# Mutating an antibody Fv against an RnlA/LsoA toxin domain

This site posed a mixed chemical problem: acidic and basic side chains lay close together along a helix, beside loops carrying exposed aromatics. A binder had to complement both charges and cover the greasy surface without stranding polar groups. The target was a bacterial toxin RNase RnlA/LsoA DBD domain-containing protein. Nothing was measured experimentally; all structures and binding effects were computational predictions.

Target: MELQKNADWYQYLDECQKELVVVSFSLLNKKEALADLKDYSFIVFSMAKAYEGFLKKVFFDLYLINKETYEGRRFRIGRALNPDIRDNQRDQDWLYDDVAHKFGKEIARQLWDTWLVCRNRVFHYFSDCTQFLSFDEAAERVKMMEEAMQLVTNQLKK

Starting Fv: VH: EVQLQQSGAELVKPGASVKLSCKASGYTFTDYFIHWVKQRPGRGLEWIGRIYPDSSGAKYNEKFKSKATLTVDKPSSTAYMQLSSLTSEDSAVYYCARPLTPGLNDATYWGQGTTLTVSS VL: QAVVTQESALTTSPGETVTLTCRSSTGAITTGNDANWVQEKPDHLFTGLIGGTSIRVPGVPARFSGSLIGNKAALTITGAQTEDEAIYFCALKDGTRQVFGGGTKLTVL

Predicted starting complex, target first:
Amino acid sequence: MELQKNADWYQYLDECQKELVVVSFSLLNKKEALADLKDYSFIVFSMAKAYEGFLKKVFFDLYLINKETYEGRRFRIGRALNPDIRDNQRDQDWLYDDVAHKFGKEIARQLWDTWLVCRNRVFHYFSDCTQFLSFDEAAERVKMMEEAMQLVTNQLKK
Amino acid sequence: EVQLQQSGAELVKPGASVKLSCKASGYTFTDYFIHWVKQRPGRGLEWIGRIYPDSSGAKYNEKFKSKATLTVDKPSSTAYMQLSSLTSEDSAVYYCARPLTPGLNDATYWGQGTTLTVSS
Amino acid sequence: QAVVTQESALTTSPGETVTLTCRSSTGAITTGNDANWVQEKPDHLFTGLIGGTSIRVPGVPARFSGSLIGNKAALTITGAQTEDEAIYFCALKDGTRQVFGGGTKLTVL
């Protein structure tokens, strides 16, 4: 899997976010050197941090969050973008409807599903032992986040 | 044509509740936020809140959280605002408004307004 | 808690160009604020003129245009007409909220 540094989603990232992306892609280029491990979820970790930063940057650029929130440590993507959160938890920081209004429901759902599959579930323990990722499953997670970011940056250019 | 047709004027007593309506036509009701705005003479325009008809999700100006409740009825393409525990401070003209396009969060298409008078 | 400020009143003459401005207490206005302009005429008749900073609402006369000038949003009426005498409000997106300015009363003599 090759990093396309000319892609709109990569160019949109800040420098810290780009460095995180490069780490995950560098690890993906070392399949033979990383052979014979039980779990490859560590490959996803840096890309998932970049994806979180990307989403916060998008929300800031769209004026959905202010500078203090963007630069602070309290804002949570897992709460803000969750379409299934309970009604009494849908406060000012719940943004799923704003994202769906801005980009359409299909993109809003894909951003959430990508977060759920690539960030939330990858770093949880499950008693049925589904927390292990093969190398190819880790590559798929990195690709999912890339595709989600490309969809958003396509809309931002409109 | 985009139209937001609001319910007629209301005369109510203090302490009562009222439910104002805003019937949308000429567009896909579920694609756009509906904003609600209060106008009193000399007080300008106050944003009350907005609702997304697709999800029925609502957000409110903190000042109006305990006063206003926003709902929708998708089959009739109608948005509602209920105002509770009415006082003379609630006497105003109330508007619903819609953004220009789905990608924007502005208040560009306006209903004709509903005058609410709270009088003993 | 943004405060949106507009000129309280402006006077112009038929055929002149007039520019109304809108300023935010939180900083410079950008396209991300989704600035919009609405006209209020007697009997509480509100007509949207401009949305998304510069997009003219269908059916609005071409003499109305929206822009950003410096740190402000602006509504420009090129060749004002007597029927343009009205109150003009700007509104800005602040997070998920709408914040209205106090309105500018435009007199056309």

H: and L: mark the antibody's heavy and light chains, each numbered sequentially, and unprefixed residues belong to the target. Each trial was compared with the parent sequence, meaning the best design up to that point.

## Trial 1: L:T96A

With L:T96A, recognition of the target was predicted to improve. The CDR-L3 threonine had packed against D98, whereas alanine only grazed Q92, and L:N33 gained a hydrogen bond to Y63. Trimming the side chain may have let the light chain settle better. The mutation was carried forward.

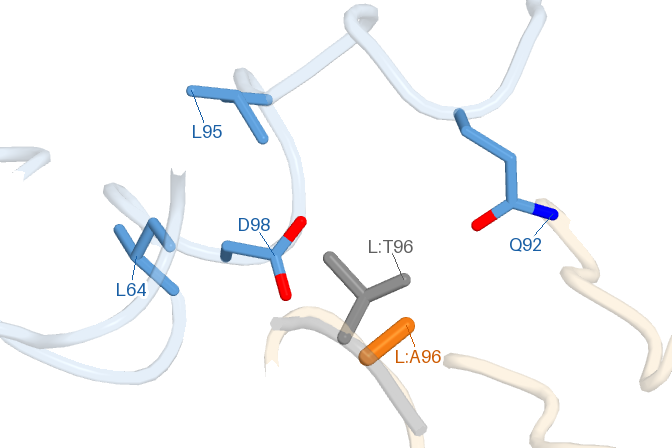
L:T96A near Q92 and D98, with the old side chain gray, the new one orange and target residues blue. Throughout, dashed lines are the polar contacts of just the one model drawn; some don't hold up in repeat predictions, and the text doesn't count them.

## Trial 2: H:F33W

Modeling suggested that, upon H:F33W, the binder lost much of its affinity. The CDR-H1 phenylalanine had rested on D97 and H101, with a backbone hydrogen bond to H101. Tryptophan yielded no reliable bound structure, perhaps because its larger ring did not fit.

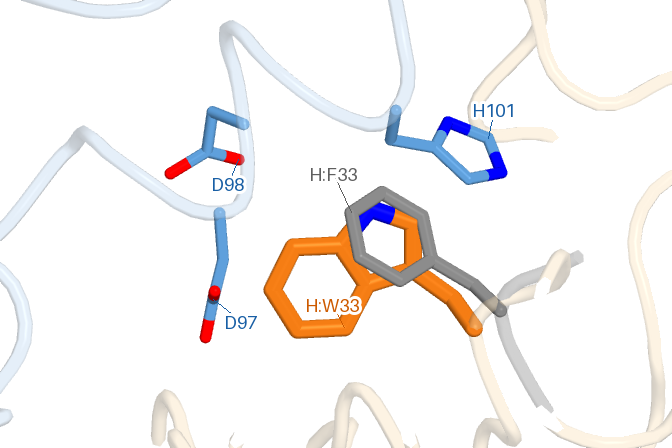
H:F33W with D97, D98 and H101.

## Trial 3: H:G103E + L:G95S

The computed outcome of H:G103E + L:G95S was a strongly destabilized complex. In CDR-H3, glutamate lost glycine's backbone hydrogen bond to K102, and H:P99 came off H101. The CDR-L3 serine kept the backbone bond to Y63 and added one to the L64 backbone. That made the heavy-chain change the likelier culprit, though neither was tested alone.

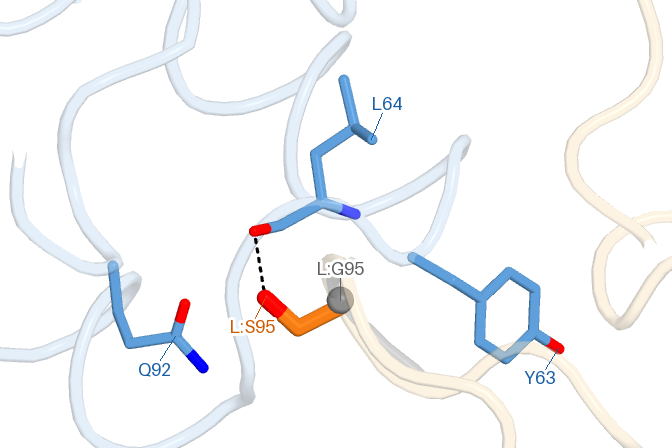
L:G95S with Y63, L64 and Q92.

## Trial 4: H:R50K + H:G103S

Predicted binding for H:R50K + H:G103S was far weaker than for the parent sequence. H:R50 in CDR-H2 had formed a salt bridge with D98, and H:G103 a backbone bond to K102. The variant could not be placed with confidence, so the two effects could not be separated.

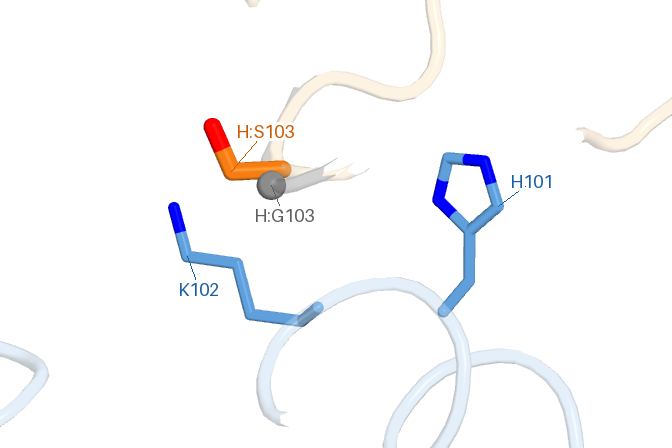
H:G103S with H101 and K102.

## Trial 5: H:F33Q + H:P102A

Our model suggested that H:F33Q + H:P102A severely hindered recognition. Again no dependable pose emerged. Glutamine removed the ring lying on D97 and H101. H:P102 had no steady contact in the parent sequence, but replacing it could have loosened CDR-H3.

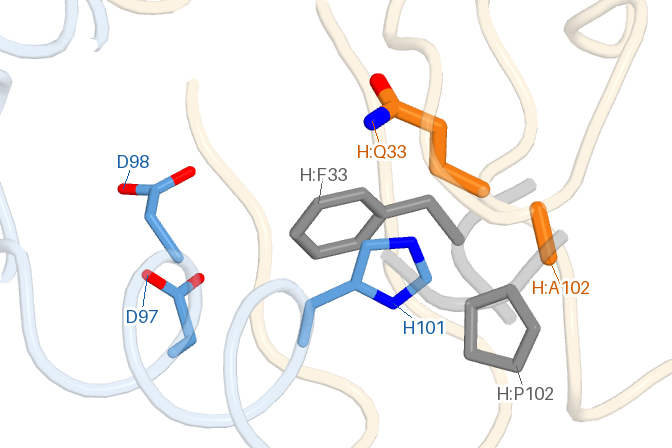
H:F33Q + H:P102A with D97, D98 and H101.

## Trial 6: H:R50Y + H:D54N

H:R50Y + H:D54N, when placed in the parent sequence, shifted predicted binding sharply for the worse. Tyrosine offered D98 only a hydrogen bond, while asparagine hardly reached K105, the aspartate's former salt-bridge partner. H:K59 also left Q92 and packed on W94. Neutral groups appeared to be poor substitutes for these CDR-H2 charges.

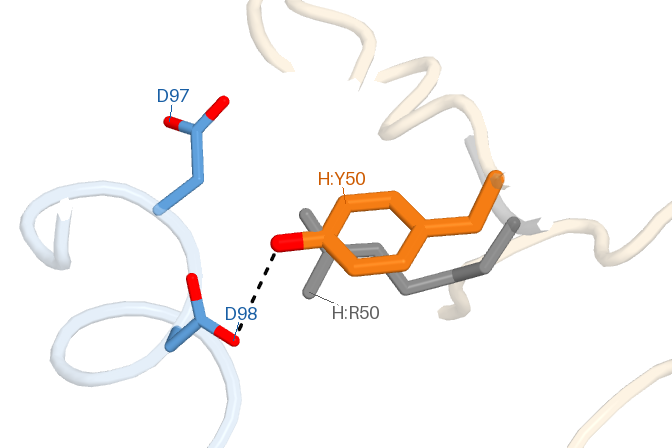
H:R50Y with D97 and D98.

## Trial 7: H:R50K + L:G32A

With H:R50K + L:G32A, recognition was expected to deteriorate. Lysine preserved the D98 salt bridge, and alanine packed on L62, which the CDR-L1 glycine had only brushed. However, hydrogen bonds from H:F33 to H101, H:K59 to Q92 and L:N33 to Y63 disappeared. Charge alone may not have reproduced arginine's geometry.

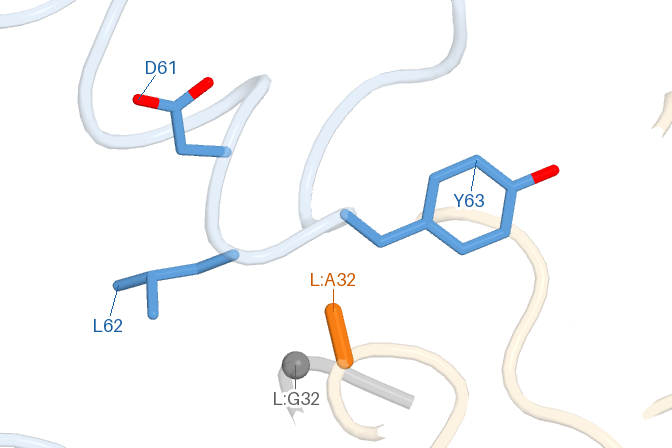
L:G32A with D61, L62 and Y63.

## Trial 8: H:S55N + H:T101L

Modeling suggested that H:S55N + H:T101L cost affinity. Asparagine kept serine's hydrogen bond to D97, and neither residue at H:101 in CDR-H3 touched the target steadily. H:R50 even gained a salt bridge to D97, and L:A28 a backbone bond to Y63, so the contacts did not explain the loss.

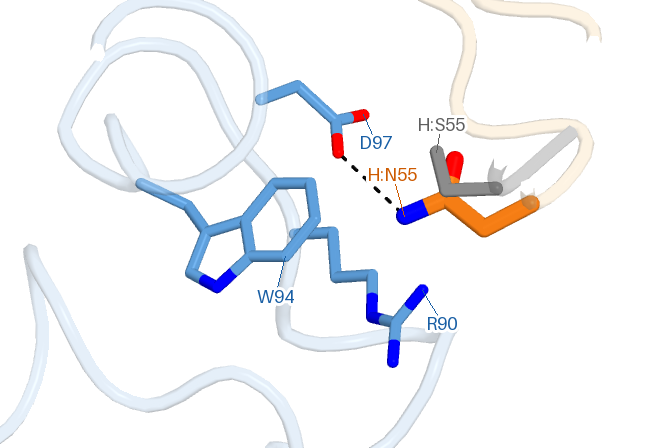
H:S55N with R90, W94 and D97.

## Trial 9: H:R50N + H:D54E

The predicted outcome of H:R50N + H:D54E was a much less stable complex. Glutamate retained the packing and salt bridge with K105, but the short, neutral asparagine lost D98. The hydrogen bonds lost in trial 7 vanished here too. Removing arginine was the more plausible cause.

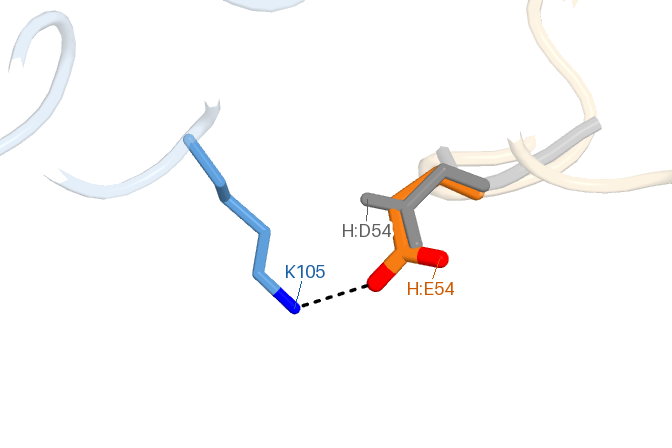
H:D54E with K105.

## Trial 10: H:Y52N + H:S55N

Computed binding for H:Y52N + H:S55N seemed about level with the parent sequence. H:N52 still packed on D97 and H101, as tyrosine had, and also hydrogen-bonded to both, while H:N55 kept the D97 bond. These gains may have offset losses elsewhere, including the H:F33 bond to H101. The pair was not kept.

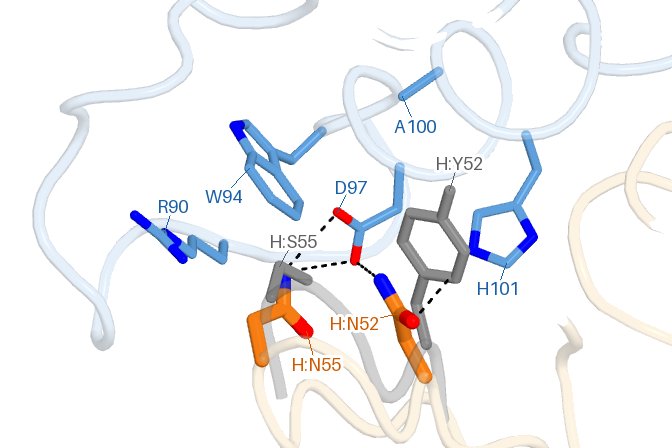
H:Y52N + H:S55N with W94, D97 and H101.

## Trial 11: H:Y52A + L:G32I

Our model suggested that H:Y52A + L:G32I greatly hindered recognition. Alanine touched D97 but no longer H101, and H:F33 lost its D97 packing and H101 bond. Isoleucine added packing on L62 and Y63. Unlike asparagine, alanine was probably too small to hold this part of CDR-H2 against the helix.

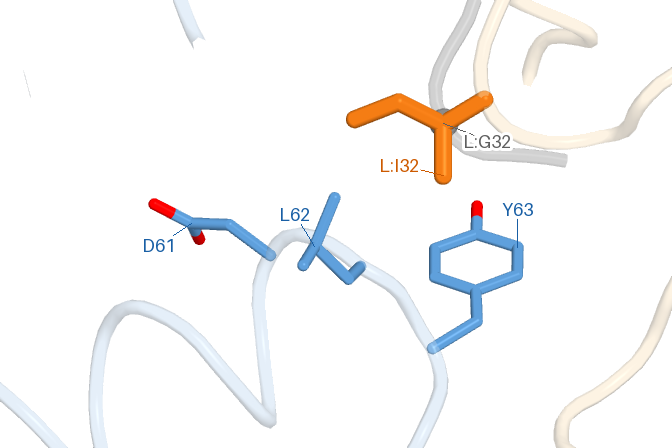
L:G32I with D61, L62 and Y63.

## Trial 12: H:L104T + L:N33Q

H:L104T + L:N33Q, introduced into the parent sequence, shifted predicted binding favorably. The CDR-H3 threonine only skimmed H101, losing leucine's backbone bond. The CDR-L1 glutamine still packed on Y63 but lacked asparagine's hydrogen bond. The contacts offered no explanation for the gain. Both mutations were carried forward.

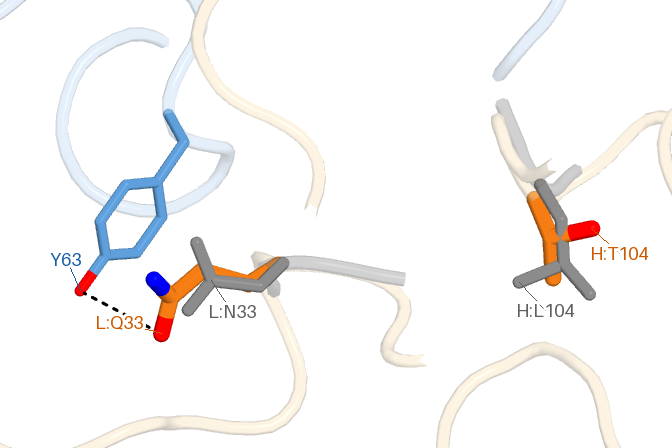
H:L104T + L:N33Q with Y63.

## Trial 13: H:Y32D + L:T30V

With H:Y32D + L:T30V, recognition was predicted to worsen. The CDR-H1 aspartate hydrogen-bonded to H101, which tyrosine had scarcely touched, but neighboring H:F33 lost its own bond there. In CDR-L1, valine gave up threonine's faint contact with Y63. The new bond apparently did not repay these losses.

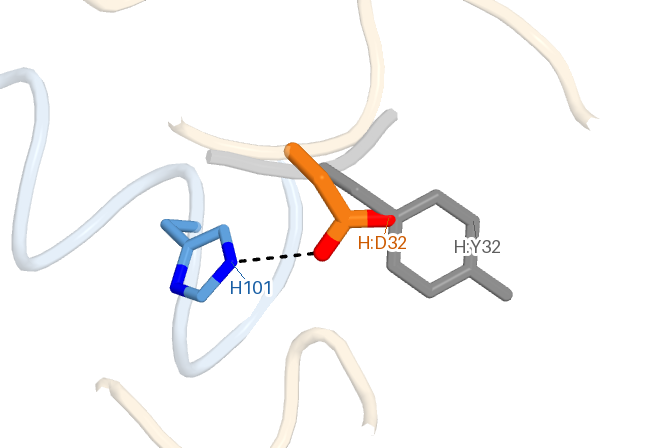
H:Y32D with H101.

## Trial 14: H:S55T

Modeling suggested that, upon H:S55T, the binder roughly retained its affinity. Threonine preserved the hydrogen bond to D97 and added packing on it, while H:F33 gained contact with D98. The extra methyl seemed tolerated but unrewarded, and serine stayed.

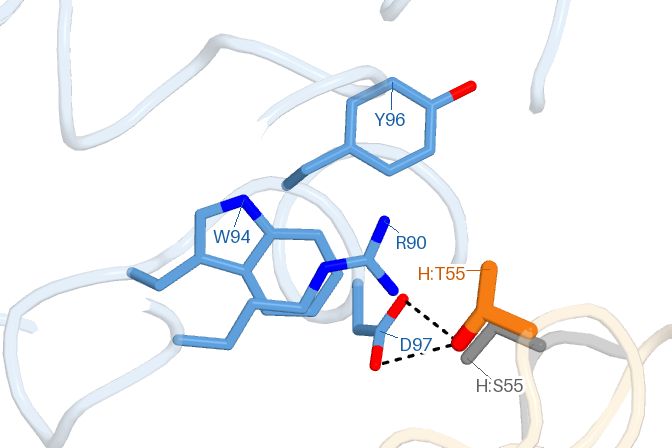
H:S55T with R90, W94, Y96 and D97.

## Trial 15: L:G32F + L:Q33R

The computed outcome of L:G32F + L:Q33R was a more stable complex. Where glycine had made only glancing contacts, phenylalanine packed on L62, Y63 and L156. Arginine stayed against Y63, which gained backbone bonds from L:A28 and L:T30 and packing from L:K93. The ring plausibly covered a hydrophobic patch, reaching L156 where alanine and isoleucine had not, but its effect was not isolated. Both mutations were kept.

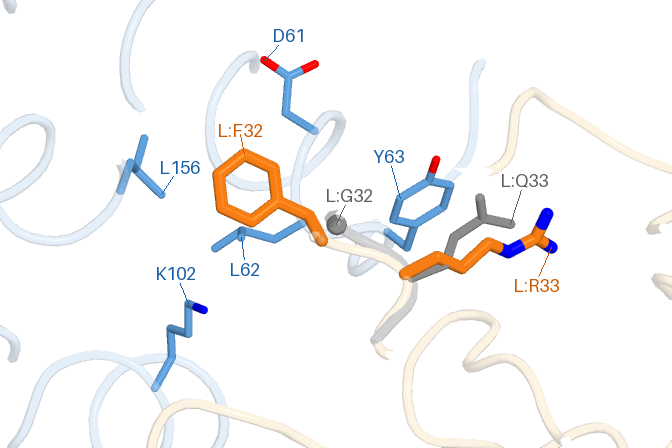
L:G32F + L:Q33R with L62, Y63 and L156.

## Trial 16: H:P99N + L:K93F

Predicted binding for H:P99N + L:K93F was far weaker than for the parent sequence. In CDR-H3, asparagine traded proline's packing on H101 for a hydrogen bond. In CDR-L3, phenylalanine could not replace lysine's bond to the L62 backbone and barely met Y63. H:F33 and L:T30 also lost backbone bonds, suggesting disruption across both chains.

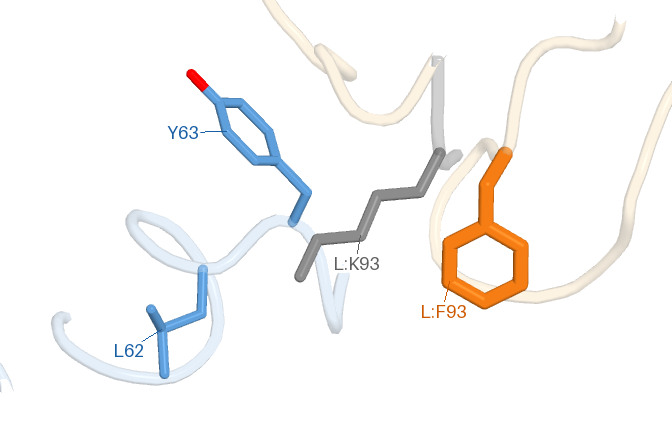
L:K93F with L62 and Y63.

## The resulting design

The best design came from trial 15 and differed from the start by H:L104T + L:G32F + L:N33R + L:T96A. It was predicted to bind far better than the starting Fv, with a confidently modeled interface.

Final Fv: VH: EVQLQQSGAELVKPGASVKLSCKASGYTFTDYFIHWVKQRPGRGLEWIGRIYPDSSGAKYNEKFKSKATLTVDKPSSTAYMQLSSLTSEDSAVYYCARPLTPGTNDATYWGQGTTLTVSS VL: QAVVTQESALTTSPGETVTLTCRSSTGAITTFRDANWVQEKPDHLFTGLIGGTSIRVPGVPARFSGSLIGNKAALTITGAQTEDEAIYFCALKDGARQVFGGGTKLTVL

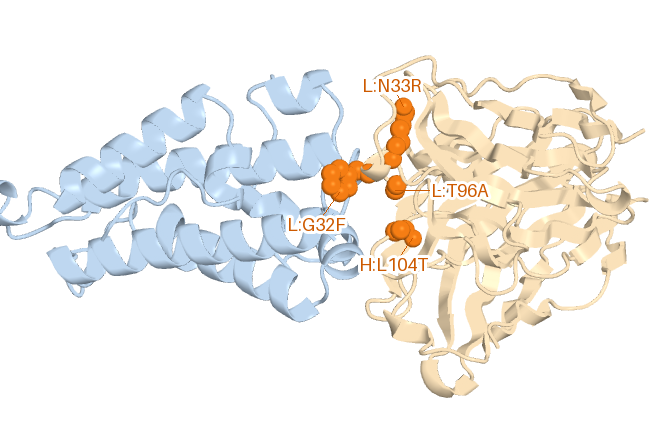
The final complex, with the target pale blue, the binder pale orange and side chains that differ from the start as orange spheres.

## What this target wants from a binder

On the charged helix, the predictions favored matched charges: H:R50 and H:K59 facing D98, and an acid at H:54 facing K105. They favored phenylalanine at H:33 and proline at H:99 against H101, with glycine at H:103 bonding to K102. There was more latitude at H:52, where tyrosine or asparagine spanned D97 and H101, and at H:55, where a small hydrogen-bond donor served D97.

Around L62, Y63 and L156, they favored an aromatic at L:32 paired with arginine at L:33, and lysine at L:93 reaching the L62 backbone. Alanine was preferred to threonine at L:96.

The predictions argued against tryptophan at H:33. They also disfavored every variant that replaced H:R50 or H:G103, and those carrying alanine at H:52 or phenylalanine at L:93, although these always came with a second mutation. An added hydrogen bond was not, by itself, a dependable sign of stronger predicted binding.